# Reshaping a nanobody against an Actinomycetes competence protein

One small alanine sits at the center of this site, on a helix flanked by aspartates, with a cluster of nanobody side chains gathered around it. It belongs to our target, a competence protein from Actinomycetes, possibly just one domain of it. Every structure and outcome here comes from computation, and no binding has been measured.

Target sequence: MTHLSEALAHTADAAEALTVDLVDAVTTRGWRVATAESLTGGNVATVLSAAPGATSWFVGSVVSYSPEVKFGLLDVPRGPVVSAECAAQMARRTGELLGAELALALTGVGGPAPDEGEPAGTVWFAVAHPDGVRTVREVFDGDPPQVLTTAVARGLEILTAVAAHGPDAPVGHT

Starting nanobody: DVQLQESGGGLVQAGGSLRLSCAASGSIDDFFLMGWWRQAPGKEREFVARILGSGSTYLADSVKGRFTISIDSAENTLALQMNRLKPEDTAVYYCFAAGFDAYWGQGTQVTVSS

The two are predicted to dock like this:
Amino acid sequence: MTHLSEALAHTADAAEALTVDLVDAVTTRGWRVATAESLTGGNVATVLSAAPGATSWFVGSVVSYSPEVKFGLLDVPRGPVVSAECAAQMARRTGELLGAELALALTGVGGPAPDEGEPAGTVWFAVAHPDGVRTVREVFDGDPPQVLTTAVARGLEILTAVAAHGPDAPVGHT
Amino acid sequence: DVQLQESGGGLVQAGGSLRLSCAASGSIDDFFLMGWWRQAPGKEREFVARILGSGSTYLADSVKGRFTISIDSAENTLALQMNRLKPEDTAVYYCFAAGFDAYWGQGTQVTVSS
């Protein structure tokens, strides 16, 4: 069992703490949420499904770990997958496919080696929202499990900001 | 392993203030989330406040406007400033931190007399 899975799985209170703002924003609007994951391997979905009342607002996730799933299922144009364009398409298509007003996508380089000319720790986030799509690029420090854990938390933070305030919301920077 | 140690609890009159601190044995910059939960006698533990690595804070409705959560990087501590305390705030307050692993402190008692 990896330390990442242990931290997320054993801390239902962490899931609540990470999602309280999101739950408030989406339930007030009657919105549903979907996710499209790559490097995080379903861990964002794990946190969301453990959140209070998830059955009413969380519809599901596409784990497009391999590029072929991105190109085929999510209609990402063939080419680099660590990019704003790939993240944006992952988010838009997943929202359409699953019937969600909000969709968070993550694609990146967990490491330890770089990929596509991007340093280890590079993650592109996208949130599809009725008013547009927000993309954010971050480069996280740490080994692959640390990058994955930080990406989960940061993705939820970005999703929450966009849910509450729209695609132009300030999201801060790490 | 990281150890979390709460301090600052005690007895205070209604309307008073207390500041709780949570010291970590490792760098608190390694956590993506830190927060406070509380448990009153005979009740389930409930969420109070949390702060993310980004600095984003959220507080439970029952304490909004009265409590403030913060990180003091120089002291390597998480803090909960509690103002205008009410008898219903009486509980054991627990520090929580999540990174690779999740850690709970041992708790500190806060008692608010009417």

Residues are numbered sequentially along each chain, without an antibody numbering scheme. The alanine is target Ala17, and nanobody Leu33, Trp37, Phe47 and Arg50 all rest against it. Nearby, target Asp13 and Asp21 form salt bridges with nanobody Arg45 and Arg50, respectively. A second target helix contributes Pro145, Thr149, Ala153 and Glu157, and the target's N-terminal stretch lies beside CDR3.

A script chooses the swaps, always in the nanobody. Each mutant is built from and compared with the parent sequence, meaning the best design up to that point.

1. R50H+D101K. Arg50 in CDR2 pairs with target Asp21 and hydrogen bonds to the backbone of Ala17. Asp101 in CDR3 hydrogen bonds to target His3 but sits near the like charge of Glu6. The mutant is expected to be a weaker binder, and its placement on the target is uncertain. Histidine is shorter than arginine and mostly neutral, so a lost salt bridge is a plausible cost, though the two swaps cannot be separated.

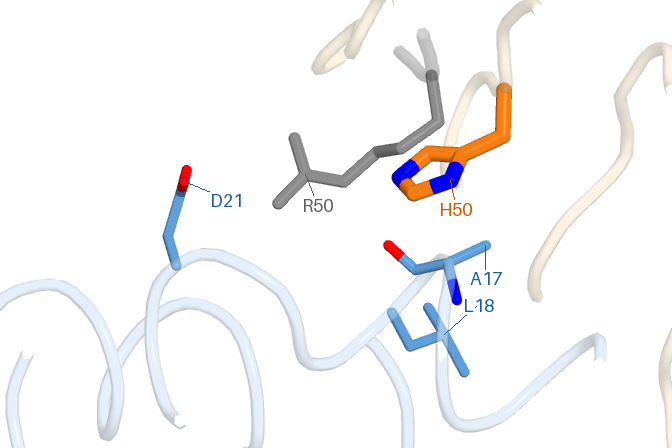
R50H beside target Ala17, Leu18 and Asp21, with the old side chain in gray, the new one in orange and target residues in blue. Here and below, any dashes link polar atoms that lie close in one sampled model; a bond that most other predictions lack is treated as absent in the text.

2. F32R+F100Y. Phe32 in CDR1 lies against target Leu18, Thr149 and Ala153, while Phe100 in CDR3 meets target His3 and Pro145. The pair is disfavored by the calculation, which finds no reliable arrangement for the complex. Both swaps add polarity, and a charge on the largely nonpolar patch under position 32 may be especially costly.

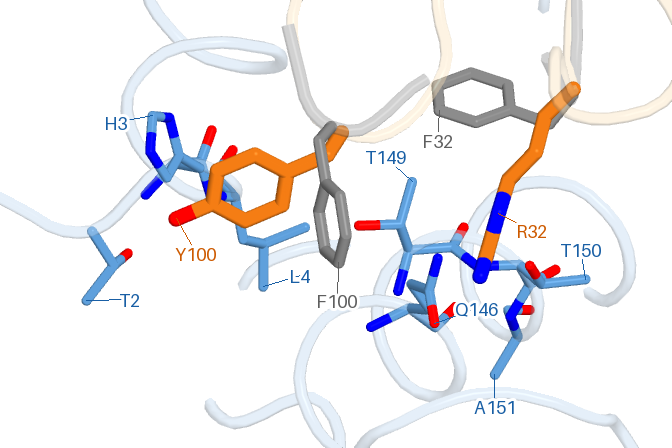
F32R+F100Y, overlaid on the parent's pose, with target residues including His3, Gln146 and Thr149.

3. S56N. Ser56 in CDR2 only grazes target Glu157. This mutant ranks better and becomes the parent sequence. Asn56 brushes both target Asp21 and Glu157. A longer, neutral hydrogen bond donor could suit this acidic edge, but such faint contacts do not really explain the gain.

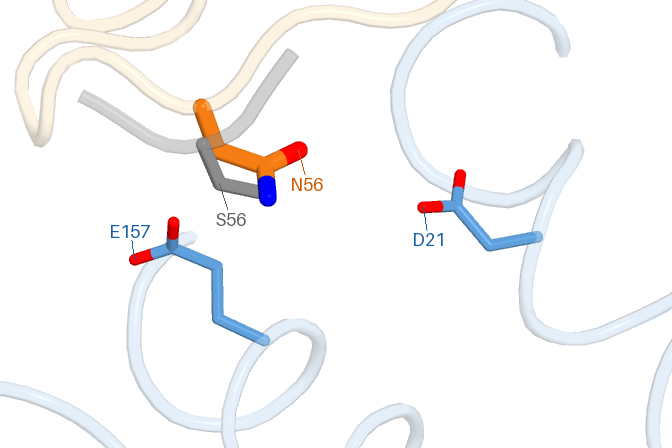
S56N with target Asp21 and Glu157.

4. N56F+Y58A. Asn56 has only those light contacts, whereas its CDR2 neighbor Tyr58 rests its ring on target Val20 and Asp21. The combination is expected to reduce affinity. No dependable binding geometry emerges. Removing the tyrosine ring, placing a nonpolar ring beside acidic residues, or both could be responsible.

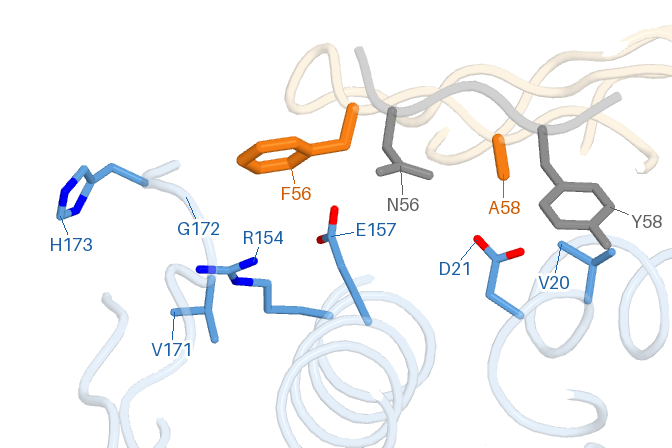
N56F+Y58A with target residues including Val20, Asp21, Arg154 and Glu157.

5. F100P. In the current parent, Phe100 makes only glancing contact with target Pro145. The swap is expected to enhance affinity and is carried forward. Pro100 settles against target Gln146, and elsewhere nanobody Tyr58 gains a hydrogen bond to target Asp24. Proline is compact and restricts the backbone, so it may hold CDR3 in a shape that fits the start of this helix.

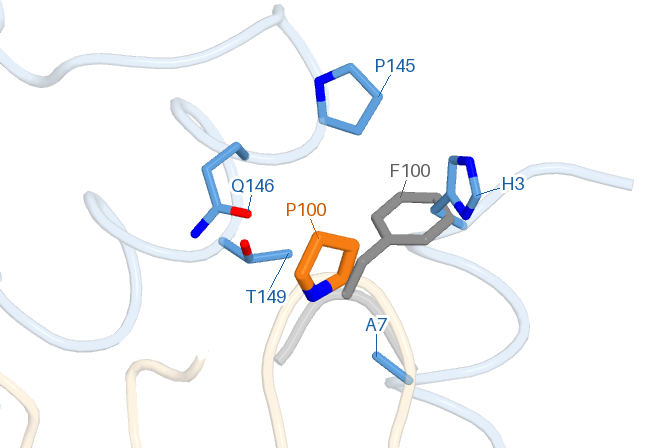
F100P with target His3, Ala7, Pro145, Gln146 and Thr149.

6. Y58R. Tyr58 now covers target Val20 and Asp21 while hydrogen bonding to Asp24. With arginine, the design ranks worse. Arg58 keeps the Val20 contact and forms salt bridges with both aspartates, but nanobody Phe47 loses its contact with target Ala17. Exposed salt bridges compete with water and often pay little, and these apparently cannot make up for the tyrosine's fit.

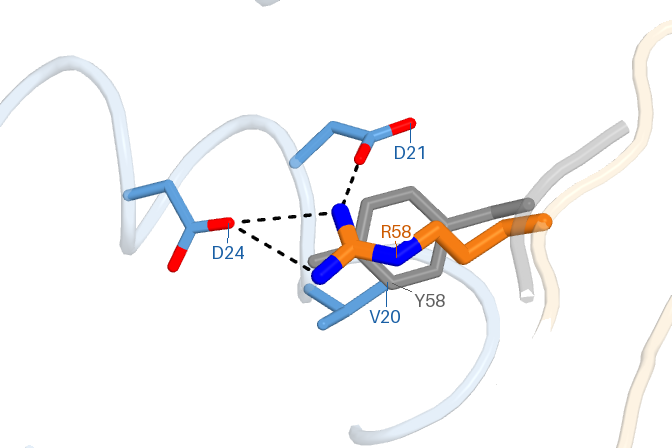
Y58R with target Val20, Asp21 and Asp24.

7. S54K+P100Y. Ser54 in CDR2 hydrogen bonds to target Glu157, and Pro100 leans on target Gln146. The calculation strongly disfavors this mutant and cannot place it with confidence. Lysine might be too long to reproduce the serine's close bond despite its complementary charge, and tyrosine gives up proline's rigidity. Either could account for the drop.

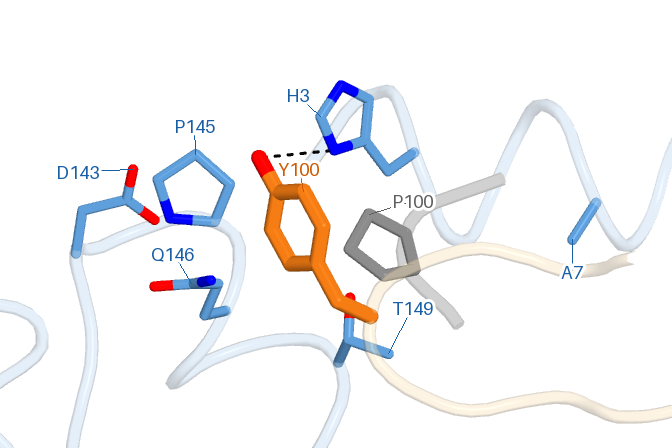
The P100Y swap with target residues including Pro145, Gln146 and Thr149.

8. Y58H. The parent's tyrosine spans target Val20, Asp21 and Asp24. A weaker binder is expected from this swap. His58 still lies on Val20 and Asp21, but its hydrogen bond goes to Asp21 instead of Asp24. Nanobody Pro100 picks up target Pro145, while Phe47 and Phe96 lose touch with target Glu16 and Asp13, respectively. The smaller ring probably lacks tyrosine's reach along the helix.

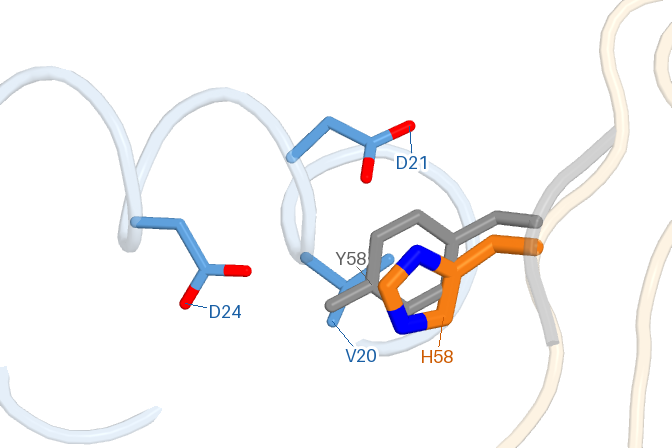
Y58H with target Val20, Asp21 and Asp24.

9. D30S+N56S. Asp30 in CDR1 has a backbone hydrogen bond with target Gln146, and Asn56 skims target Asp21 and Glu157. Together the swaps are disfavored by the calculation. Ser30 holds no persistent contact, and Ser56 skims the same residues as before. Undoing the earlier S56N gain may contribute, as may a shift in CDR1.

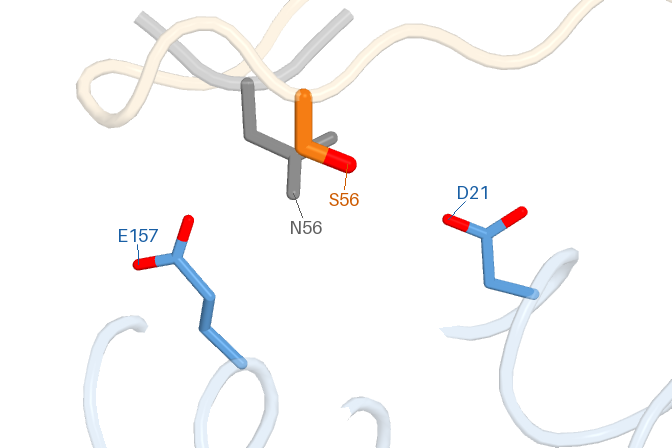
The N56S swap with target Asp21 and Glu157.

10. F32R. This time Phe32, which covers target Leu18, Thr149 and Ala153, is changed alone. The swap is expected to reduce affinity sharply, and the complex has no trustworthy pose. The likely problem is a long, charged side chain pressed into a patch that offers no acidic partner among those residues.

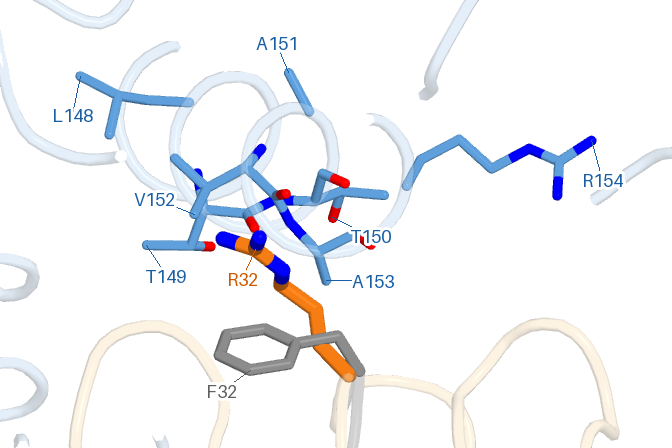
F32R, overlaid on the parent's pose, with target residues including Thr149, Ala153 and Arg154.

11. A102G. Ala102 in CDR3 sits against target His10. The mutant ranks worse. Gly102 only brushes target Ala7 and His10, and nanobody Phe96 loses its contact with target Asp13. Dropping the methyl group removes a little packing and probably loosens the loop.

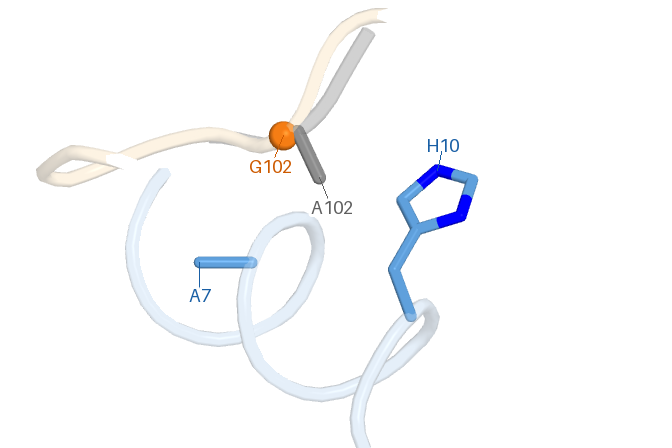
A102G with target Ala7 and His10.

12. F32A. Phe32 still bridges the two target helices through Leu18, Thr149 and Ala153. The mutant is expected to be a much stronger binder and takes over as the parent sequence. Ala32 itself keeps only Thr149, but nanobody Leu33 gains target Ala14, Asn56 packs against Glu157, and Pro100 reaches Pro145. Nanobody Phe47 and Phe96 give up target Glu16 and Asp13. The ring may have been propping the surfaces apart, which would also fit the poor result with bulky arginine. A side chain can touch plenty and still be in the way.

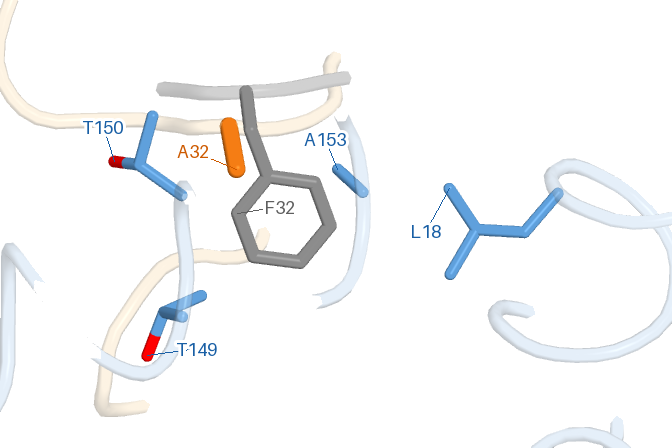
F32A with target Leu18, Thr149, Thr150 and Ala153.

13. A102V. Ala102 continues to rest on target His10. Expected affinity is essentially unchanged, so the parent stays. Val102 makes only slight contact with His10, and nanobody Trp104 stops packing against that residue. The extra bulk seems to find nothing useful to fill in this setting.

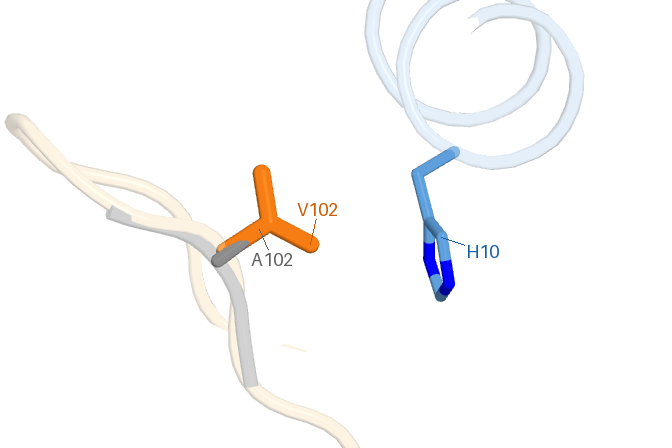
A102V with target His10.

14. F96M+A102V. Phe96 at the base of CDR3 contacts target Ala14, and Ala102 contacts target His10. This pair is favored by the calculation, and both swaps enter the parent sequence. Met96 keeps Ala14, while Val102 now lies against target Leu8 and Thr11 and forms a backbone-to-backbone hydrogen bond with Glu6. Nanobody Trp37 gains a hydrogen bond to target Asp13, and Trp104 lets go of His10. Since valine alone made no difference, flexible methionine may be letting the target's N-terminal stretch settle against CDR3. Whether it would help without valine is untested.

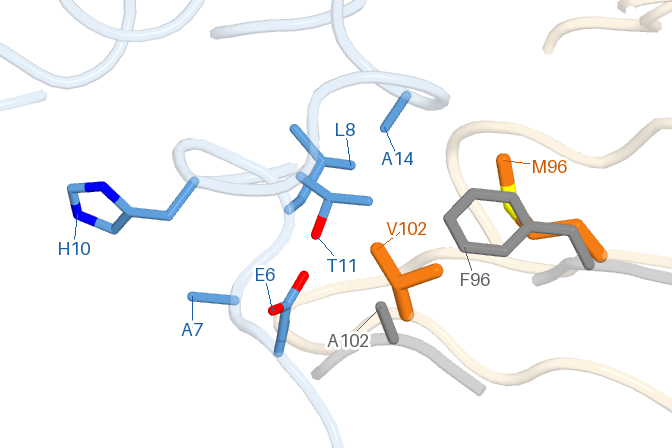
F96M+A102V with target Glu6, Ala7, Leu8, His10, Thr11 and Ala14.

15. P100F. Pro100 now packs against target Pro145 and Gln146 and shares a backbone hydrogen bond with Leu8. Restoring phenylalanine is expected to reduce affinity. Phe100 meets Pro145 and Thr149 but lacks the Leu8 bond. Nanobody Val102 and Trp104 turn to target His10, while the Val102 contact with target Thr11 and the Trp37 bond to target Asp13 disappear. Proline thus wins in two backgrounds, supporting the idea that it shapes the loop.

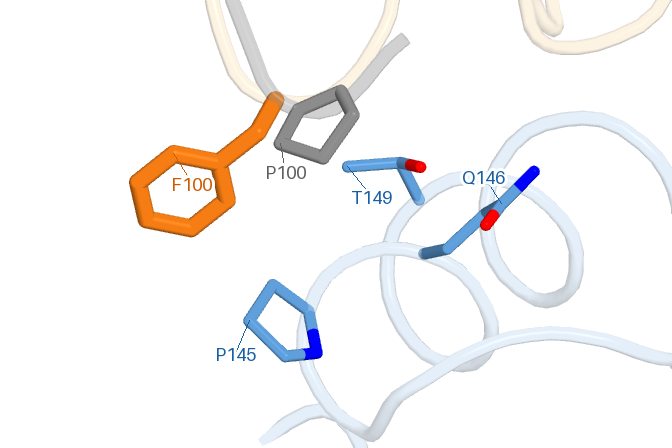
P100F with target Pro145, Gln146 and Thr149.

16. Y58E. Tyr58 retains its packing on target Val20 and Asp21 and its bond to Asp24. The mutant ranks far worse, with no convincing docked arrangement. Glutamate removes the ring and brings a negative charge toward two aspartates, so repulsion probably compounds the lost packing.

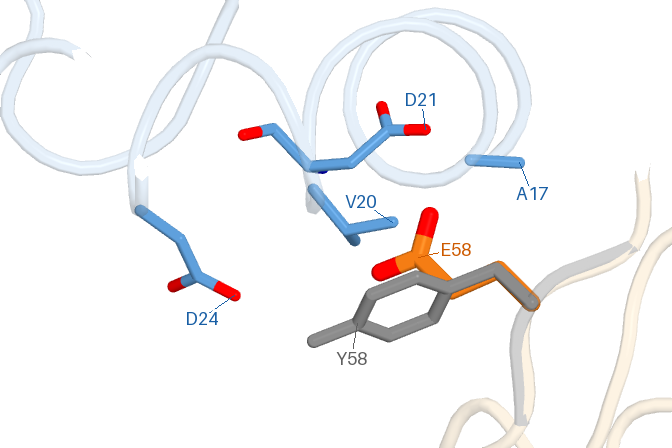
Y58E, overlaid on the parent's pose, with target Ala17, Val20, Asp21 and Asp24.

17. G99M. Gly99 in CDR3 lightly touches target Leu8 and Thr149. A much weaker binder is expected here. Met99 reaches target Leu18, Thr149 and Val152, but nanobody Pro100 loses its packing on target Pro145 and Gln146, and Asn56 loses a hydrogen bond to target Glu157. The new side chain may act as a wedge, or the loop may need a backbone shape that favors glycine.

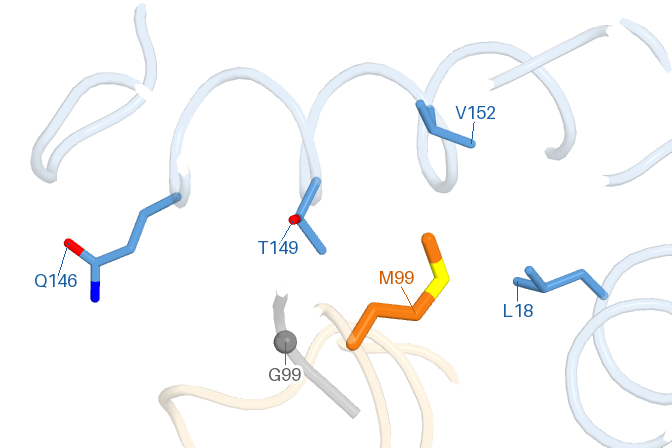
G99M with target Leu18, Gln146, Thr149 and Val152.

The best design overall is mutant 14, which carries F32A+S56N+F96M+F100P+A102V. It ranks far better than the starting nanobody, and its interface is predicted with confidence.

Final nanobody: DVQLQESGGGLVQAGGSLRLSCAASGSIDDFALMGWWRQAPGKEREFVARILGSGNTYLADSVKGRFTISIDSAENTLALQMNRLKPEDTAVYYCMAAGPDVYWGQGTQVTVSS

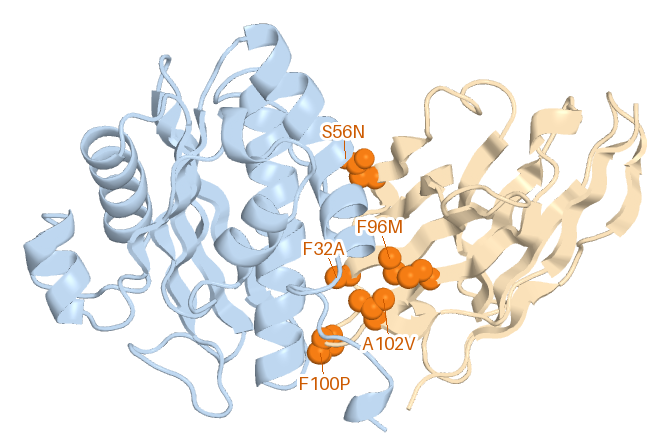
The final complex, with the target in pale blue, the nanobody in pale orange and side chains that differ from the start as orange spheres.

So what does this target want? The predictions favor a nonpolar cradle around target Ala17, built from nanobody Leu33, Trp37 and Phe47, with Arg45 and Arg50 pairing with target Asp13 and Asp21. None of these nanobody positions is varied alone, so their case rests mainly on the modelled contacts. In CDR2, the calculations prefer tyrosine at 58, whose ring covers target Val20 while its hydroxyl reaches Asp24. Neutral polar side chains, Ser54 and Asn56, hydrogen bond to target Glu157.

Toward the second helix, the predictions favor compact nanobody residues: alanine at 32, glycine at 99 and proline at 100. Met96 and Val102 are favored as a pair, with CDR3 bonding backbone to backbone with the target's N-terminal stretch. The choices to avoid, by these calculations, are bulk or positive charge at 32, a long side chain at 99, phenylalanine at 100, glycine at 102, and arginine, histidine or especially glutamate in place of Tyr58.